# Mutations in a minibinder against a bacterial glyoxalase-family protein

The target was a bacterial member of the glyoxalase/bleomycin resistance protein/dioxygenase family, and the binder was a 64-residue miniprotein.

Target sequence: MAETIRVGSLRGIMMRGPGITSTLPFYEDMWGLSLVHKEDGIALLRGTGEEPFLYGLKDGPVFGIEYVHFAMPDRASMDALYRQVIARGGIALAEPGSFDDYAGGYGFEMLDPDNRRLRFRTEALTHDEEPEWAKPRKVSHVVLNTPDMDGVQEFYTHVLGFRVSDYSADQMVFLRCNSDHHSIALVRGNYASVNHVAFEMPSIDEFMRGIGRMKQKGHVPTWGPGRHGPGNNPFAYFVSPSGFVIEFTSELQQIDETTHEAQVWPRDKPEAMDRWMTAGPPTPAQRAVMQGRPDPGFPELAPARSKI

Starting binder: MDLTEEDLAFARRALREIYAAVGDDKNSFQAFNLAVDEGLVDDFTDAEFEVVDRFSFYQLDINA

The target site included strand residues Q171 and R188, neighbouring loops, and a proline-rich stretch from R267 to Q291. Below, positions up to 64 belong to the binder and all higher ones to the target. Every structure and outcome reflects a computer model's assessment of the interface, and none was measured in a laboratory.

Each variant was made from the running best, initially the starting binder, and compared with it. Mutations were carried forward only where stated.

## 1. F29D

F29D left the score about level. In binder helix 2, F29 had packed against target R287. The aspartate instead contacted and hydrogen-bonded to Q171 and formed a salt bridge with R267, while binder Q59 lost its packing against R267. These gains and losses may have cancelled out.

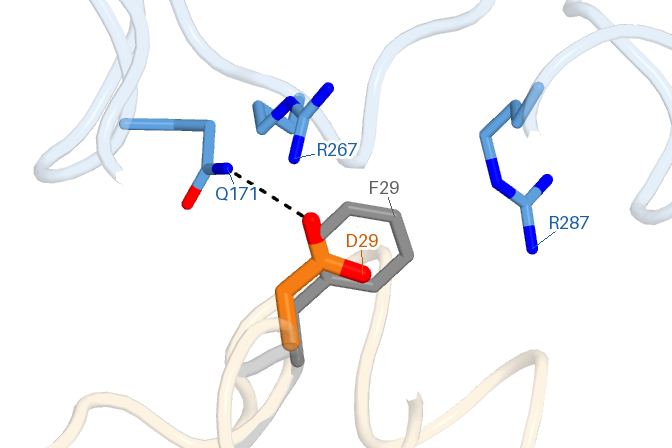
F29D is shown with target Q171, R267 and R287, with the old side chain gray, the new one orange and target residues blue. These views use one predicted model apiece and draw its polar contacts as dashes; the text counts only contacts that most of the models share.

## 2. D53E+F57L

D53E+F57L underperformed severely in silico, and no reliable binding mode was predicted. In helix 3, D53 had formed a salt bridge with target R287, while F57 lay against R267, M273, P282 and R287. Glutamate's extra length or leucine's smaller surface could have disturbed this arrangement, but their effects could not be separated.

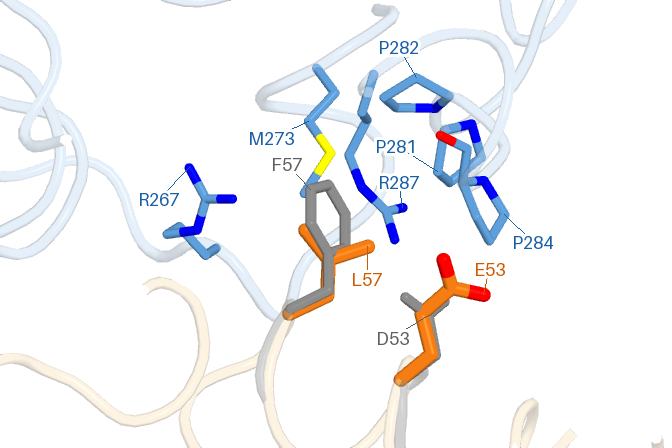
D53E+F57L is overlaid on the earlier design's pose, with target R267, M273, P281, P282, P284 and R287.

## 3. F29R

By the score, F29R was far inferior. The phenylalanine had rested against target R287, whereas the arginine variant could not be placed with confidence. Adding positive charge near R287 and R267 probably caused repulsion.

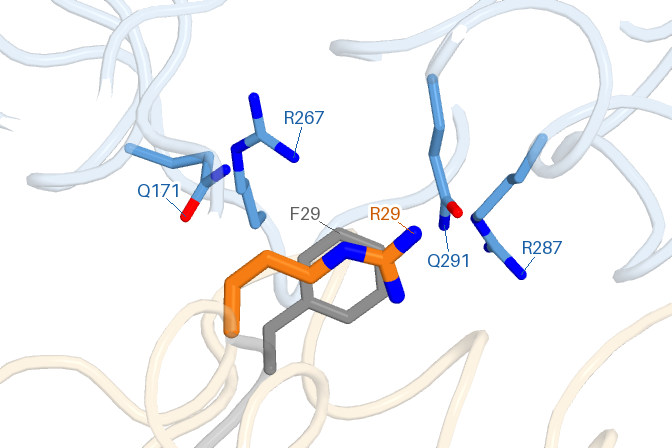
F29R is shown with target Q171, R267, R287 and Q291.

## 4. F57W

F57W outperformed the starting binder in silico and became the running best. Tryptophan kept the phenylalanine's packing and its backbone hydrogen bond to target R267, and also reached P281. The larger ring plausibly covered this proline and methionine surface more fully. Binder N27 and Q59 shifted their hydrogen bonds from the side chain of target D170 to its backbone.

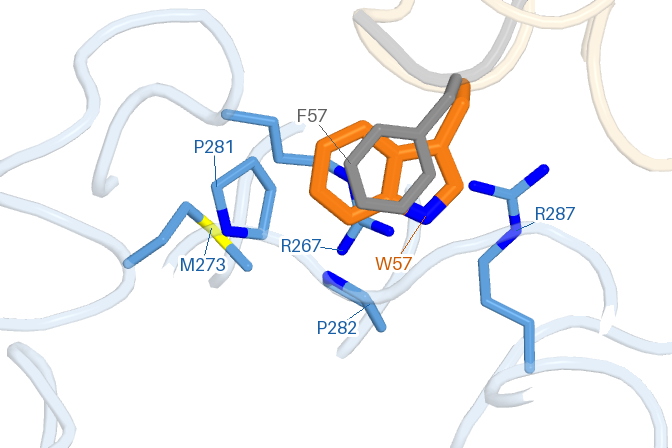
F57W is shown with target R267, M273, P281, P282 and R287.

## 5. N27S

With N27S, the binder underperformed by a wide margin in silico. Loop residue N27 had hydrogen-bonded to target Q171 and the D170 backbone, but serine yielded no dependable pose. Although also polar, serine may have been too short to bridge these partners.

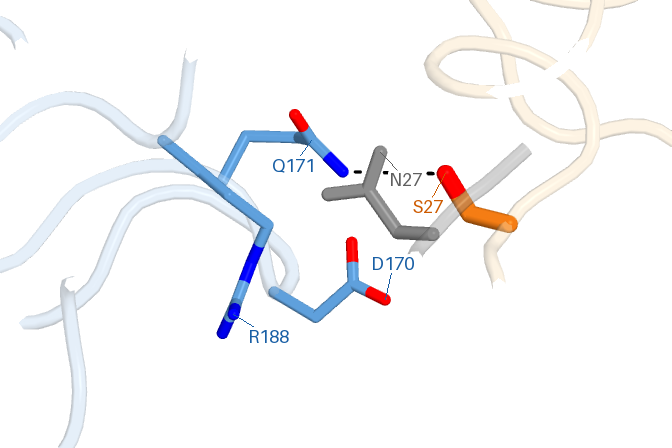
N27S is shown with target D170, Q171 and R188.

## 6. Q59N

Q59N was inferior by the score. From the loop after helix 3, Q59 had packed against target D170 and hydrogen-bonded to its backbone and to Q171. Asparagine bonded only to the D170 side chain. The hydrogen bonds from binder N27 to the D170 backbone and from the W57 backbone to R267 also disappeared, suggesting that glutamine's reach helped organize this area.

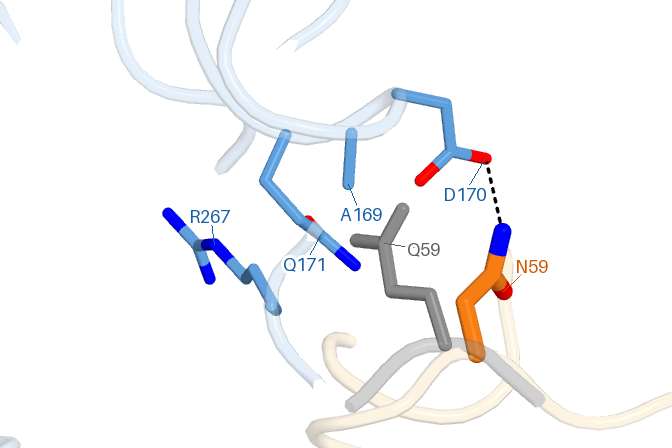
Q59N is shown with target A169, D170, Q171 and R267.

## 7. Q30F

The Q30F variant heavily underperformed in silico and lacked a credible docked structure. In helix 2, Q30 had lain against target R188, hydrogen-bonding to the G189 backbone through its side chain and to N190 through its own backbone. Phenylalanine could not replace the side-chain bond, and its rigid ring may have fitted the loop poorly.

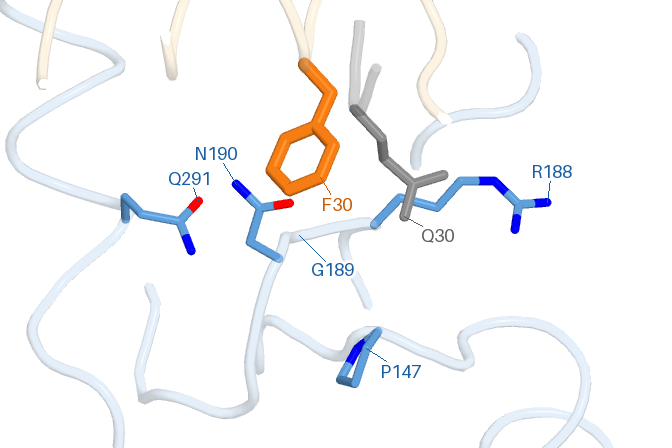
Q30F is shown with target P147, R188, G189, N190 and Q291.

## 8. D53V

D53V proved greatly inferior by the score, leaving the binder's placement uncertain. D53 had touched target P284 and formed a salt bridge with R287. Valine removed a polar partner for that arginine, which probably mattered, and its branched side chain is also a poor helix former.

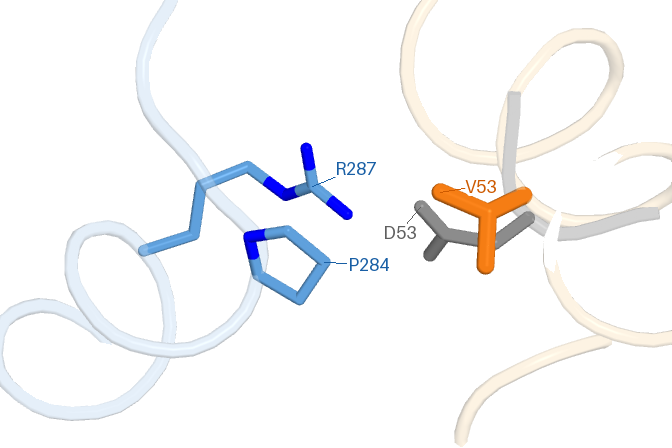
D53V is overlaid on the earlier design's pose, with target P284 and R287.

## 9. F29D

F29D, now on the F57W background, strongly outperformed the running best in silico and replaced it. Aspartate again traded the phenylalanine's packing for contact and a hydrogen bond with target Q171, but its salt bridge was now with R287 rather than R267. Binder Q30, N33 and D53 gained packing against G189, Q291 and R287, respectively. The contrast with variant 1 suggested that W57 favored a pose in which the new charge was better placed.

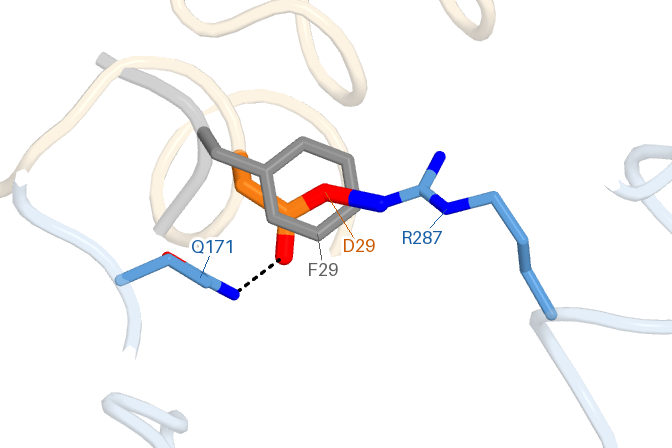
F29D is shown with target Q171 and R287.

## 10. Q30Y+Y58D

Q30Y+Y58D was much inferior by the score, and the model found no convincing complex. Q30 had engaged the target from R188 to N190, and Y58 in helix 3 had packed against D268. The ring at position 30 recalled Q30F, while D58 may have been repelled by D268. Neither mutation could be assigned the loss alone.

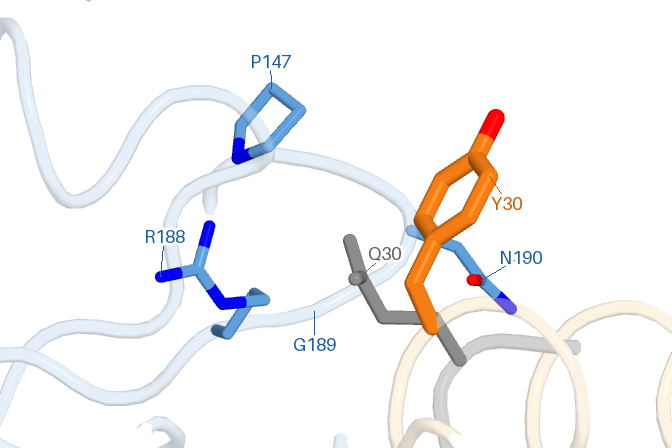
Q30Y is shown with target P147, R188, G189 and N190.

## 11. F49L

In silico, F49L underperformed the running best. F49 in helix 3 had packed against target P284, whereas leucine made no persistent contact with the target. Aromatic rings pack well on proline, and leucine probably lacked the necessary reach or flat face.

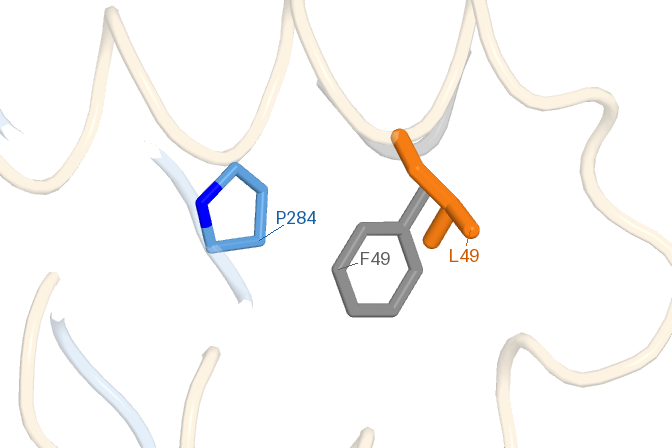
F49L is shown with target P284.

## 12. S28L+D53N

S28L+D53N was superior by the score and was carried forward. Position 28 in helix 2 had no sustained target contact as either serine or leucine. N53 replaced the salt bridge to target R287 with a hydrogen bond, stayed against P284 and added a hydrogen bond to the P282 backbone. Unlike aspartate, an amide can donate to a backbone carbonyl.

Binder Q30 gained packing against N190, and F32 against P284 and R287, while W57 and Y58 lost packing against R267 and D268, respectively. Leucine might have helped indirectly by stabilizing its helix, so the gain belonged to the pair.

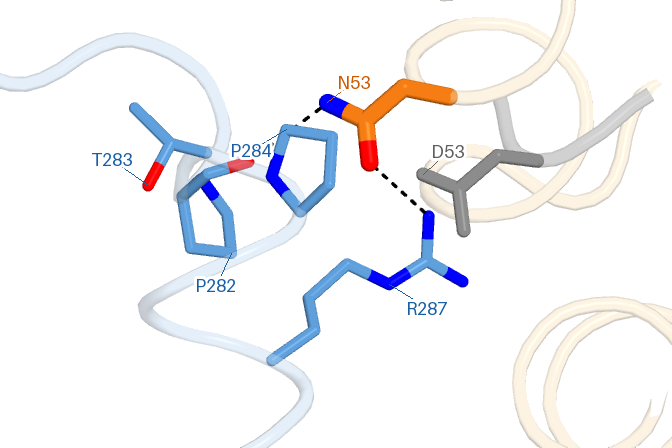
D53N is shown with target P282, T283, P284 and R287.

## 13. Q30H

Q30H underperformed in silico. Histidine touched target G189 and hydrogen-bonded to N190, but lost glutamine's packing against R188 and N190 and its bond to the G189 backbone. Binder D29 and Q59 also lost their hydrogen bonds to Q171, although N27 gained contacts with D170 and Q171. Even a polar ring seemed unable to reproduce the fit of the flexible amide.

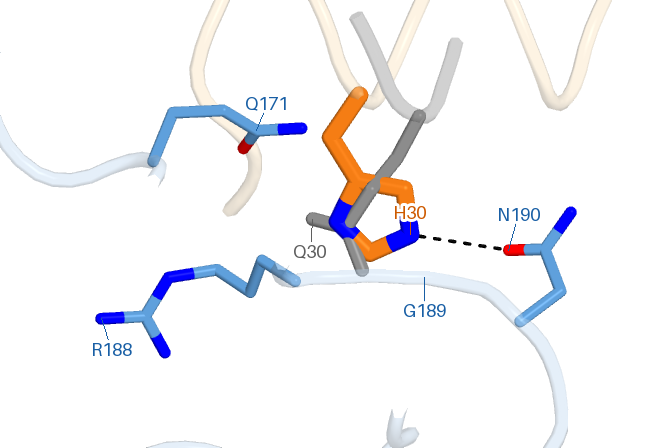
Q30H is shown with target Q171, R188, G189 and N190.

## 14. N33M

The score was essentially unchanged by N33M. In helix 2, N33 had packed against target Q291, and methionine extended this contact to R287 and A288. Binder L34 lost contact with N190, which may have offset the added packing.

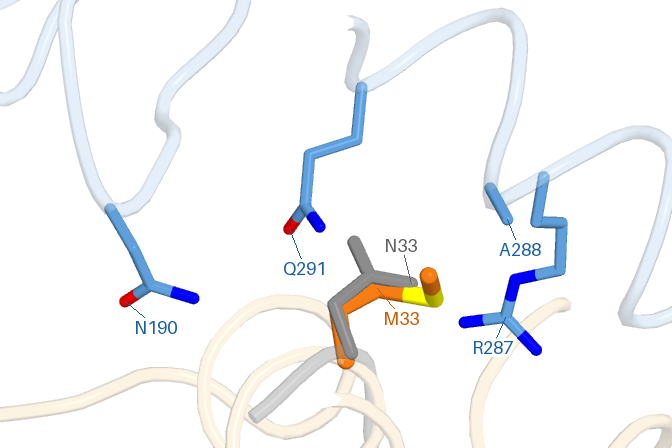
N33M is shown with target N190, R287, A288 and Q291.

## 15. N33D+L34F

N33D+L34F fell far below the running best in silico. Position 33 left target Q291 to pack against P284 and form a salt bridge with R287. Its helix 2 neighbour, position 34, lost its packing against N190 and made no lasting replacement contact. Binder D29 gave up Q171 and R287 and paired with R267. Competition between the aspartates for R287 was a plausible cause, although the bulkier F34 could also have contributed.

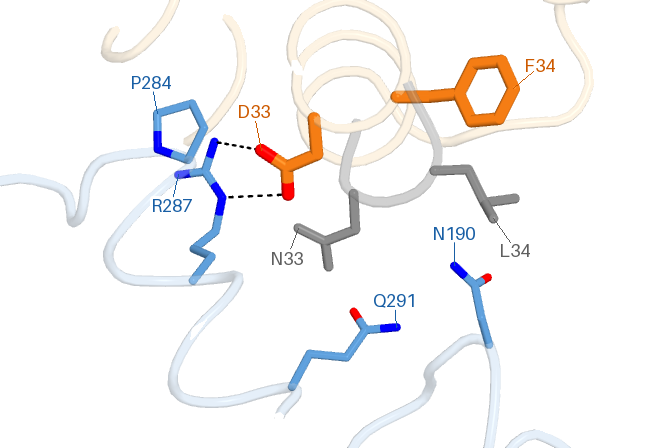
N33D+L34F is shown with target N190, P284, R287 and Q291.

## The final design and what the target favored

Variant 12, carrying S28L+F29D+D53N+F57W, was the best overall. It was far superior to the starting binder by the score, and its interface was predicted with confidence.

Final binder: MDLTEEDLAFARRALREIYAAVGDDKNLDQAFNLAVDEGLVDDFTDAEFEVVNRFSWYQLDINA

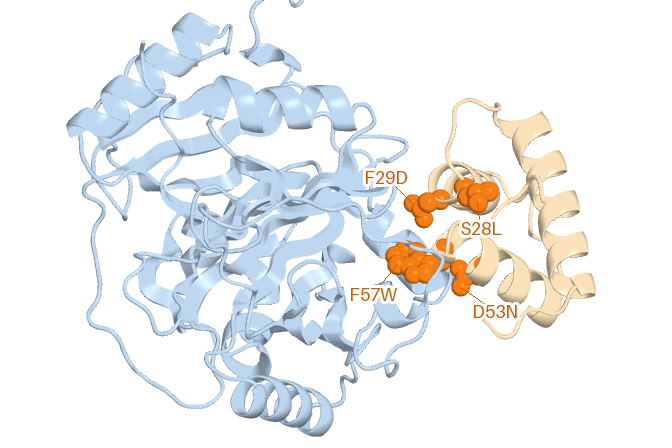
The final complex shows the target in pale blue and the binder in pale orange, with side chains that differ from the start as orange spheres.

The predictions favored aromatic side chains against the target's prolines. Binder W57 covered W223, M273, P281, P282 and R287, and F49 lay against P284. F32 and Y58 also packed in this region, although neither was tested alone.

The polar part of the site favored amides of the right length: N27 and Q59 at target Q171, and Q30 along R188 to N190. Target R287 was best served by aspartate at position 29, in combination with W57, and a short polar residue at position 53, either aspartate or the asparagine introduced with L28. Position 33 tolerated asparagine or methionine.

The predictions argued against shortening N27 or Q59, placing a ring at position 30, and using arginine at 29, leucine at 49 or valine at 53. A further acid near R287 also warranted caution, although it was tested only alongside another mutation.